The target is a CinA C-terminal domain-containing protein from an unclassified Helicobacter, and the sequence here may cover just one domain. Its site is a mostly helical surface with adjoining loops, where hydrophobic side chains lie among charged ones. All structures and binding outcomes below come from computation, not measurement.

Target sequence: MREDLSKIVIEIFKKSNQTLSIAESCTGGLLSYQFTKISGASNVFVGSVVSYQNLAKMKILGVKKELLDLYSPYSNEVIEAMLQGIMNLTDSTFGLATSGLASGSNFRDIKVGDVFIGFKERNKDSIIIKKEFKGSREEVQLSASNVAIELLYNNIDKKY

Starting minibinder, 63 residues: QTVTIYIFGRNVEITEEEHREARRLFRAFLRANARDPGGEYDDPETRELLKAYHEFQKRLAAR

Co-folded model of the target and the binder:
Amino acid sequence: MREDLSKIVIEIFKKSNQTLSIAESCTGGLLSYQFTKISGASNVFVGSVVSYQNLAKMKILGVKKELLDLYSPYSNEVIEAMLQGIMNLTDSTFGLATSGLASGSNFRDIKVGDVFIGFKERNKDSIIIKKEFKGSREEVQLSASNVAIELLYNNIDKKY
Amino acid sequence: QTVTIYIFGRNVEITEEEHREARRLFRAFLRANARDPGGEYDDPETRELLKAYHEFQKRLAAR
């Protein structure tokens, strides 16, 4: 279960003195909740921002307006800027970010159900993936949250 | 060796050296942007770094 993976990550990070912060867009806080619902999360999870509109990406996370104009919020470039922004704000050792189209209309080459998901460890290059989810708005939000947790789990040191 | 990247709606094969250069340019932009998030001080260096990255990406996509 996805709750099991979030709990496992919290236990690993607690033992290794690592911290996590999250920058969400289309997942709307659902990804962050998968961590905060776990007892003991406050030892690991620093906090999150739901940068739902481009204005919030700019004002809170420091994403450059021109970057959003050139690449759209649905891009590797903006996800990486969101990761940089949240990790700068919180000084966390790890970050996750999500941005995509959970419902509505297609945007350029990005289709409804497309979500960019990013992972970063401090002082290492980011890992960014694009997933194409099916289903309702809520199903896309949950699937993207689950994939983000899997991305984090698969890319951290599990020696504890 | 080559890597395949997604630029402006299409997949492009680039060399590992080109990929490292793209990463270097974008990280330079990100570092500059972190010093003036949201562009409140209208930093021309940050704009020039993004421009350099974007021009590099356009050259890669044109192949």
């Amino acid at each position: 279960m996805r709750e099991d993976l979030s709990k496992i990550v919290i236990e690993i990070f607690k033992k290794s003195n690592q911290t996590l912060s999250i920058a969400e867009s289309c997942t709307g806080g659902l990804l962050s909740y998968q961590f905060t619902k776990i007892s003991g999360a406050s030892n690991v999870f620093v906090g999150s921002v739901v940068s739902y509109q481009n204005l919030a990406k700019m004002k809170i996370l420091g994403v450059k307006k021109e970057l959003l104009d050139l690449y759209s919020p649905y891009s590797n470039e903006v996800i990486e800027a969101m990761l940089q922004g949240i990790m700068n704000l919180t000084d966390s050792t790890f970050g996750l970010a999500t941005s995509g189209l959970a419902s509505g209309s297609n945007f350029r080459d990005i289709k409804v159900g497309d979500v960019f998901i990013g992972f970063k460890e401090r002082n290492k290059d980011s890992i960014i993936i694009k997933k194409e989810f099916k289903g309702s708005r809520e199903e896309v939000q949950l699937s993207a949250s689950n994939v983000a947790i899997e991305l984090l789990y698969n890319n951290i040191d599990k020696k504890y | 060796q080559t890597v395949t990247i997604y630029i402006f709606g299409r997949n492009v094969e680039i060399t590992e050296e080109e990929h490292r250069e793209a990463r270097r340019l974008f990280r330079a932009f990100l570092r500059a942007n972190a010093r003036d998030p949201g562009g409140e001080y209208d930093d021309p260096e940050t704009r020039e770094l993004l421009k350099a990255y974007h021009e590099f990406q356009k050259r890669l996509a044109a192949r």

The binder's first helix lays Phe26, Phe29 and Leu30 across a patch that includes target Leu67 and Ala81. Its Arg23 and Arg27 face acidic target residues, and its Asn33 sits by target Lys64. From the second helix, Leu50, Tyr53 and His54 cover the region around target Leu70 and Tyr71. Binder Tyr6 and Phe8 add contacts from the first strand and a loop. Each step is compared with the parent, the best design so far.

Step 1. Bearing F8M+Y53D, the binder is predicted to bind the target far less strongly. In the parent, binder Phe8 and Tyr53 both rest against target Tyr71, and Tyr53 also hydrogen-bonds to target Glu77. The variant has no reliable docked position. Removing both rings and putting a carboxylate near Glu77 could each hurt, and this step cannot separate the swaps.

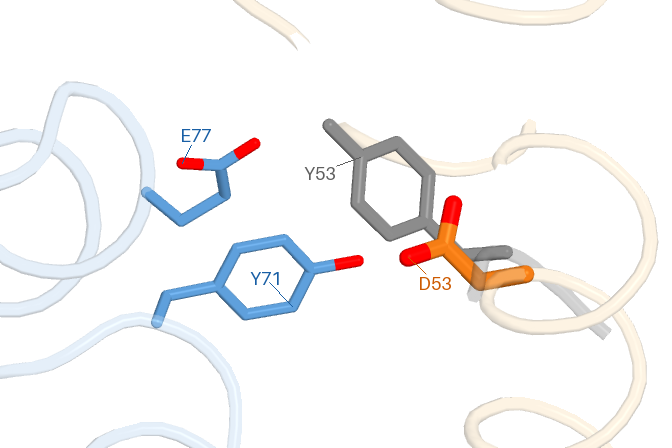
Y53D overlaid on the parent's pose beside target Tyr71 and Glu77, with the old side chain gray, the new one orange and target residues blue. These views use one predicted model apiece and draw its polar contacts as dashes; a bond that most other predictions lack is treated as absent in the text.

Step 2. In simulations of the complex, the L30I variant is predicted to bind less favorably than the parent. Binder Leu30, on the first helix, touches target Glu80, Ala81 and Gln84, whereas isoleucine keeps Ala81 and Gln84 but loses Glu80. The side chains are equally large, so shape is the likely issue: isoleucine branches closer to the backbone and fills the space differently.

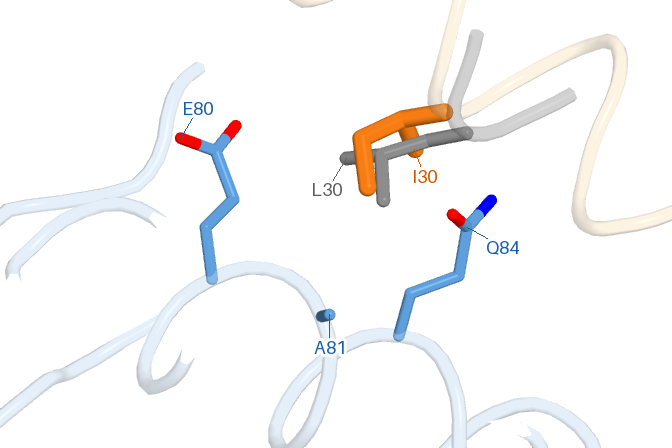
L30I with target Glu80, Ala81 and Gln84.

Step 3. Y53H, binder against the target: a large predicted regression from the parent. Histidine retains the contacts with target Tyr71 and Glu77, including the hydrogen bond to the latter. Binder Tyr6 even gains contacts with target Asn76 and Ile110. These changes do not explain the drop, though the smaller, more polar ring may cover the surface less well.

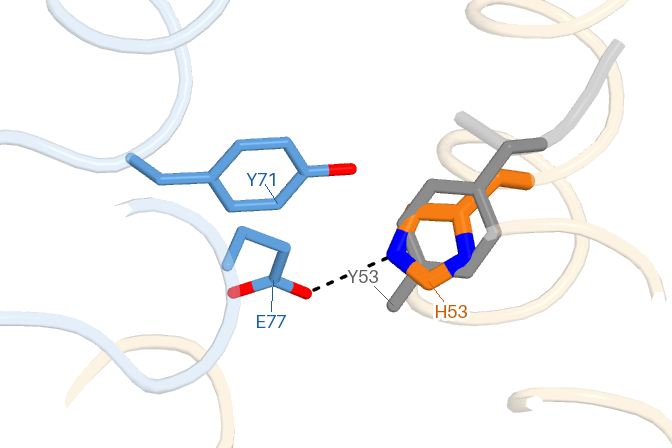
Y53H with target Tyr71 and Glu77.

Step 4. With F8R+A34L introduced, the predicted affinity falls. In the binder's loop, Arg8 gives up phenylalanine's contact with target Tyr71 and only grazes target Leu70. On the first helix, Ala34 scarcely reaches target Asn88, while leucine settles against both Gln84 and Asn88. The lost aromatic contact may outweigh that gain, but neither swap is tested alone.

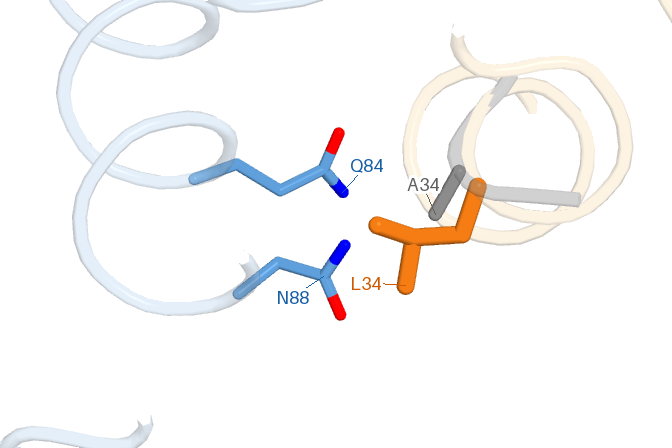
A34L with target Gln84 and Asn88.

Step 5. Carrying F26V, the binder is expected to bind much more weakly. Its Phe26 extends from the first helix to target Leu67, Glu77 and Glu80, and with valine there the model cannot place the binder with confidence. A short, branched side chain probably leaves a gap in the middle of the interface, and valine is also a poorer helix former.

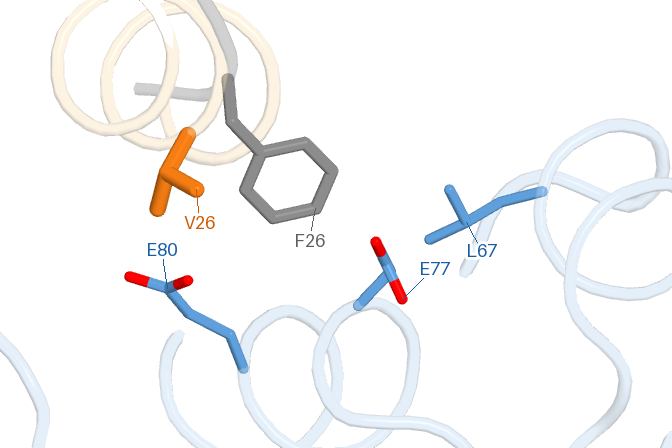
F26V overlaid on the parent's pose, with target Leu67, Glu77 and Glu80.

Step 6. The Q57P variant is computed to bind far less favorably than the parent. Binder Gln57 only brushes target Tyr71 and Glu77, yet the variant has no dependable binding arrangement. The cause is probably in the backbone. Proline lacks the amide hydrogen that a helix needs, and it could distort the second helix just one turn from Tyr53 and His54.

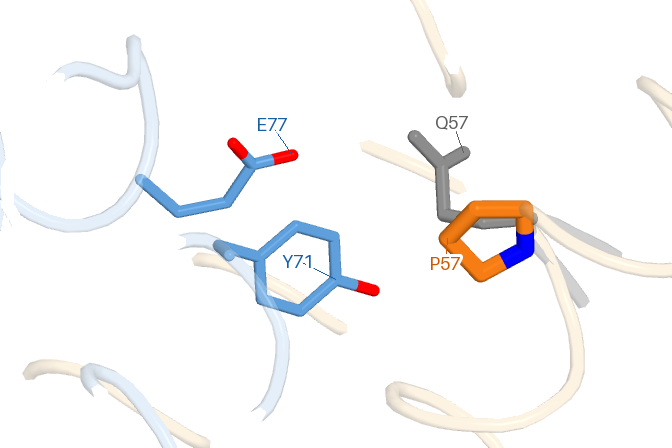
Q57P overlaid on the parent's pose, with target Tyr71 and Glu77.

Step 7. R23L against the target: a steep computed regression. Binder Arg23, on the first helix, forms salt bridges with target Glu80 and Asp125. With leucine, no trustworthy complex emerges. Leucine suits a helix well but has neither the reach nor the charge to pair with these carboxylates, which suggests that the salt bridges help anchor the binder.

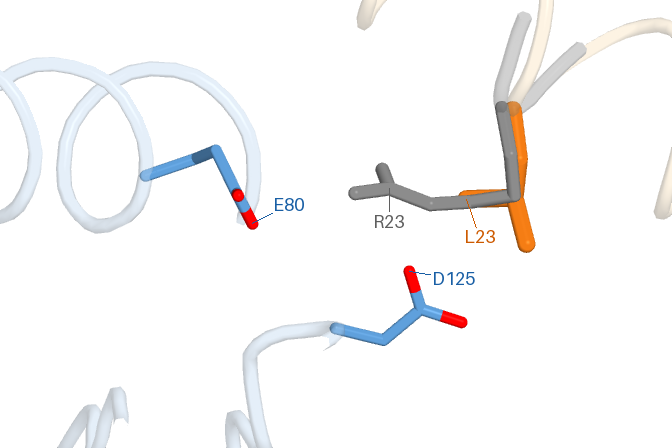
R23L with target Glu80 and Asp125.

Step 8. With Y53K in place, the modelled affinity falls sharply. The binder loses the ring that lies against target Tyr71 and the hydroxyl that bonds to target Glu77, and its placement becomes uncertain. Lysine could in principle pair with Glu77, but a flexible charged chain appears to be no substitute for tyrosine's broad, rigid face.

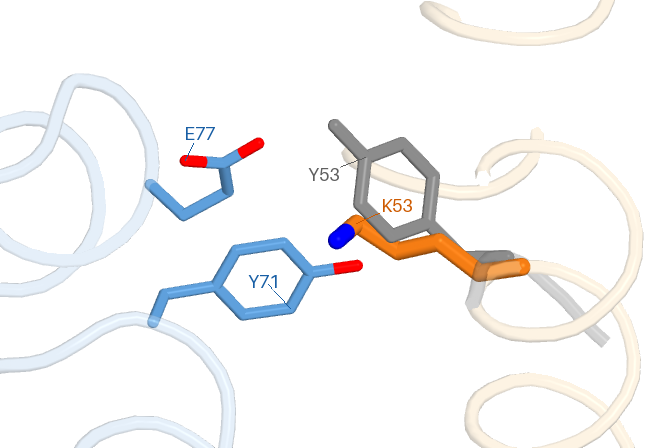
Y53K overlaid on the parent's pose, with target Tyr71 and Glu77.

Step 9. Bearing L50N, the binder is predicted to hold the target far less tightly. Leu50, on its second helix, nestles against target Glu66, Leu67 and Leu70, while the asparagine variant finds no convincing position. The target leucines offer a polar amide no side-chain hydrogen bonds, so the swap likely sacrifices hydrophobic burial for nothing in return.

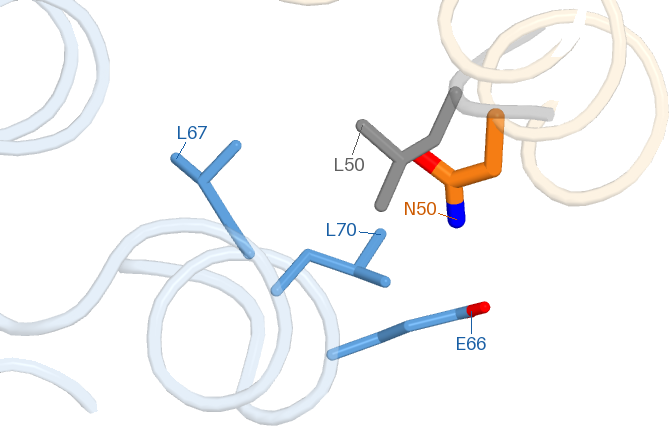
L50N overlaid on the parent's pose, with target Glu66, Leu67 and Leu70.

Step 10. In simulations, the N33M variant is expected to bind about as favorably as the parent, which is retained. Binder Asn33 hydrogen-bonds to the backbone of target Gly62 and leans on Lys64. Methionine loses that bond but touches Gly62, Lys64, Ala81 and Gln84. Elsewhere, binder Gln57 gains a hydrogen bond to target Tyr71, while binder Asp42 comes near the like-charged target Glu66. The gains and losses seem to cancel.

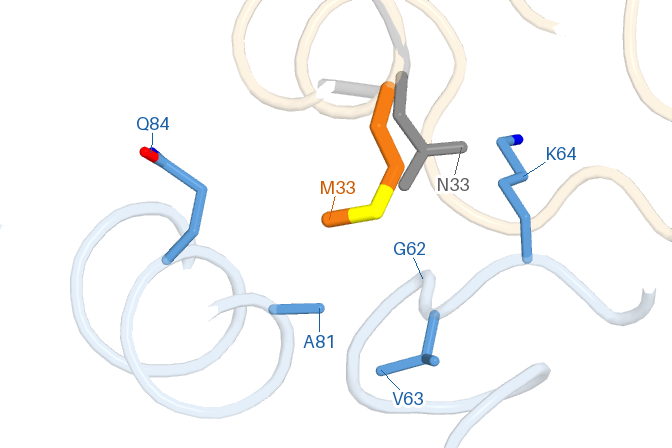
N33M with target Gly62, Val63, Lys64, Ala81 and Gln84.

Step 11. R23D, binder against the target: a predicted regression. The salt bridges to target Glu80 and Asp125 disappear, and aspartate makes no lasting contact with the target. Binder Asn33 and Gln57 pick up hydrogen bonds to target Gln84 and Tyr71, respectively, while binder His54 loses some contact with Tyr71. As with leucine, the missing positive charge is the likely cause.

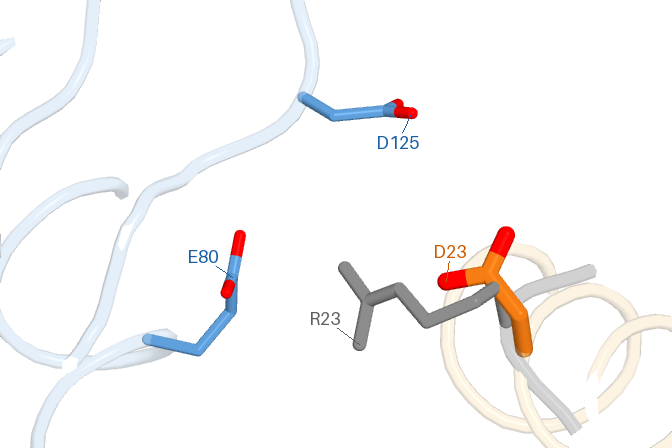
R23D with target Glu80 and Asp125.

Step 12. With Y6F introduced, the computed affinity holds roughly steady, and the parent stays. Removing the hydroxyl from this binder strand residue ends its hydrogen bond to target Asp109. Phenylalanine instead lies against target Ile110, Phe116 and Lys130, and its backbone bonds to target Asn76. The new contacts appear to repay the lost bond and little more.

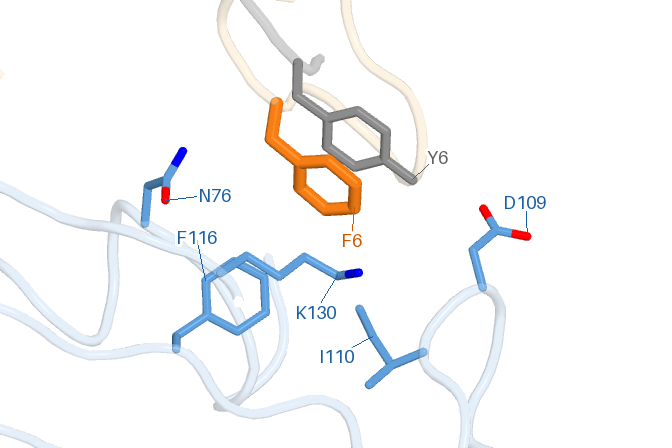
Y6F with target Asn76, Asp109, Ile110, Phe116 and Lys130.

Step 13. Carrying F26L+N33T, the binder is expected to bind far less strongly. No reliable complex remains to show what replaces binder Phe26 against target Leu67, Glu77 and Glu80, or binder Asn33 against target Gly62 and Lys64. The valine result makes the lost ring a suspect, but threonine, which is not favored in helices, may contribute too.

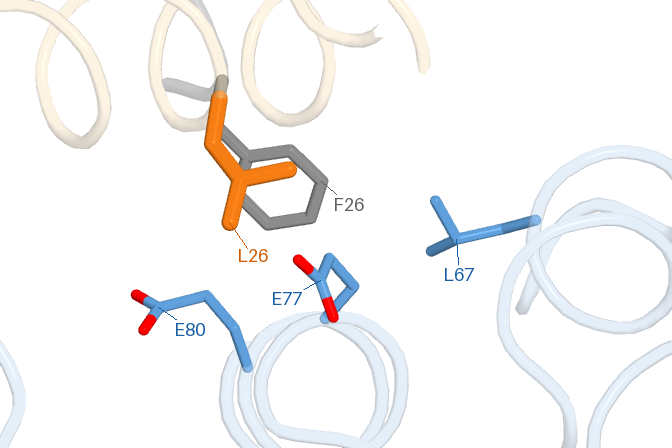
F26L with target Leu67, Glu77 and Glu80.

Step 14. In the simulated complex, the R23E variant is predicted to bind far less favorably than the parent. Glutamate holds no stable contact where binder Arg23 paired with target Glu80 and Asp125, although binder Gln57 again engages target Tyr71. Neutral and acidic replacements alike lose ground, pointing to a need for positive charge. The contacts do not explain why aspartate costs less than glutamate or leucine.

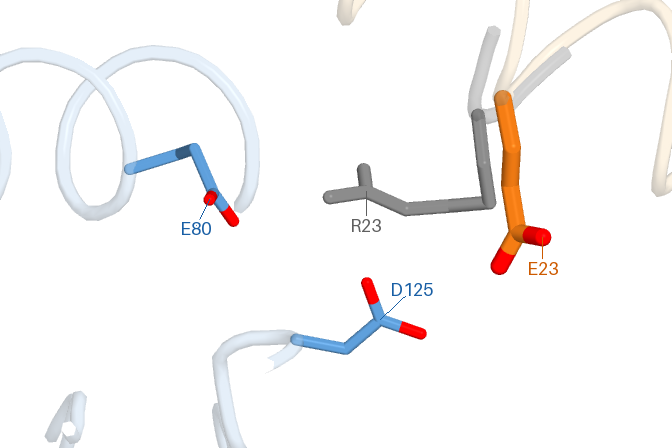
R23E with target Glu80 and Asp125.

Step 15. Y6R against the target: a predicted improvement, and the variant becomes the parent. Tyrosine's hydrogen bond to target Asp109 turns into a salt bridge, which apparently outweighs arginine's closeness to the positive target Lys130. Since phenylalanine only breaks even here, charge pairing looks like the useful feature. Binder Gln57 also bonds to target Tyr71, but it does so in some weaker-scoring variants as well.

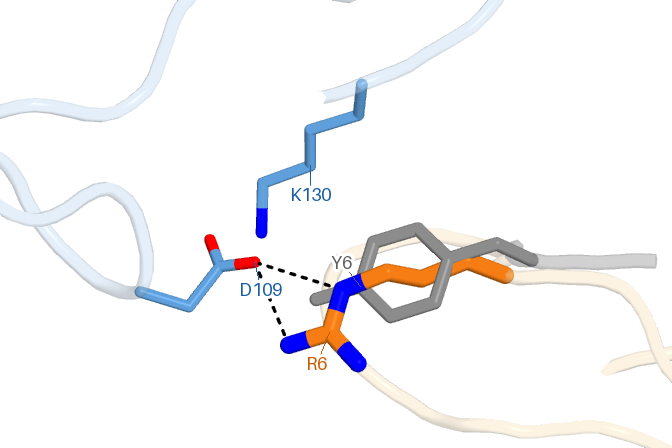
Y6R with target Asp109 and Lys130.

Step 16. With N33D+G39S added to the Arg6 parent, the predicted affinity rises, and both swaps are kept. In this parent, binder Asn33 hydrogen-bonds to target Lys64 and the Gly62 backbone. Aspartate instead forms a salt bridge with Lys64 and a hydrogen bond to target Gln84. In the binder's loop, Gly39 hardly meets Lys64, whereas serine touches target Met58 and bonds backbone to backbone with target Lys65.

Nearby, binder Asp36 trades its salt bridge with Lys64 for a backbone hydrogen bond, and binder Gly38 and Tyr41 also engage that lysine. Binder Phe8 loses target Tyr71, and binder Leu30 loses target Ala81. The loop seems to settle more closely around Lys64, though neither swap can be credited alone.

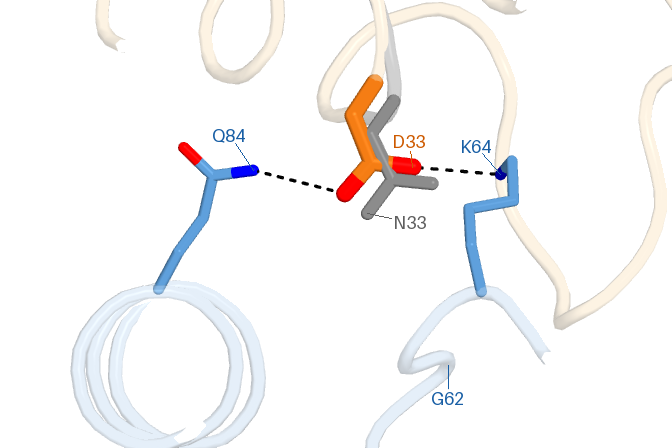
N33D with target Gly62, Lys64 and Gln84.

The best design overall carries Y6R+N33D+G39S. It is predicted to bind far better than the starting design, with a confidently modelled interface.

Final sequence: QTVTIRIFGRNVEITEEEHREARRLFRAFLRADARDPGSEYDDPETRELLKAYHEFQKRLAAR

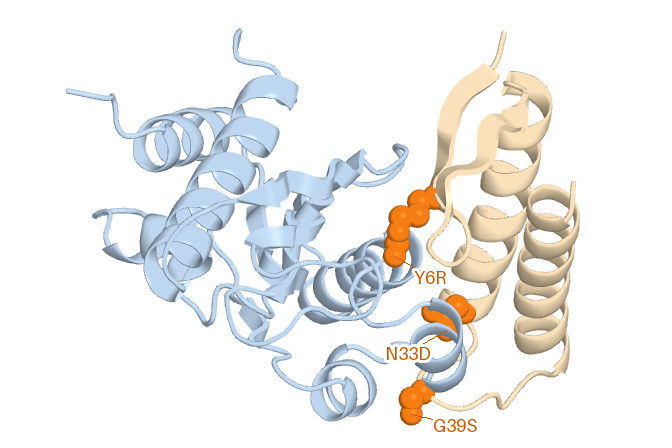
The whole final complex, with the target pale blue, the binder pale orange and side chains that differ from the start shown as orange spheres.

For this target, the predictions favor a hydrophobic and aromatic center bordered by complementary charges. In the center, the binder does best with phenylalanine at 26 and leucine at 50, both against target Leu67, and leucine at 30 against target Glu80 and Gln84. Tyrosine at 53 supplies both a ring for target Tyr71 and a hydroxyl for target Glu77. Binder Phe29, His54 and Arg27 also contact the target from start to finish, though no swap tests them.

At the border, the predictions favor arginine at binder position 23, facing target Glu80, and at position 6, facing target Asp109. Around target Lys64, they favor aspartate at 33 together with serine at 39, in a loop that offers backbone hydrogen bonds. They disfavor removing the positive charge at 23, shrinking the ring at 26, replacing tyrosine with histidine or lysine at 53, and putting asparagine at 50, isoleucine at 30 or proline at 57. Extra hydrophobic contact at 6 or 33 brings no clear predicted gain, so the border appears better served by matching the target's charges.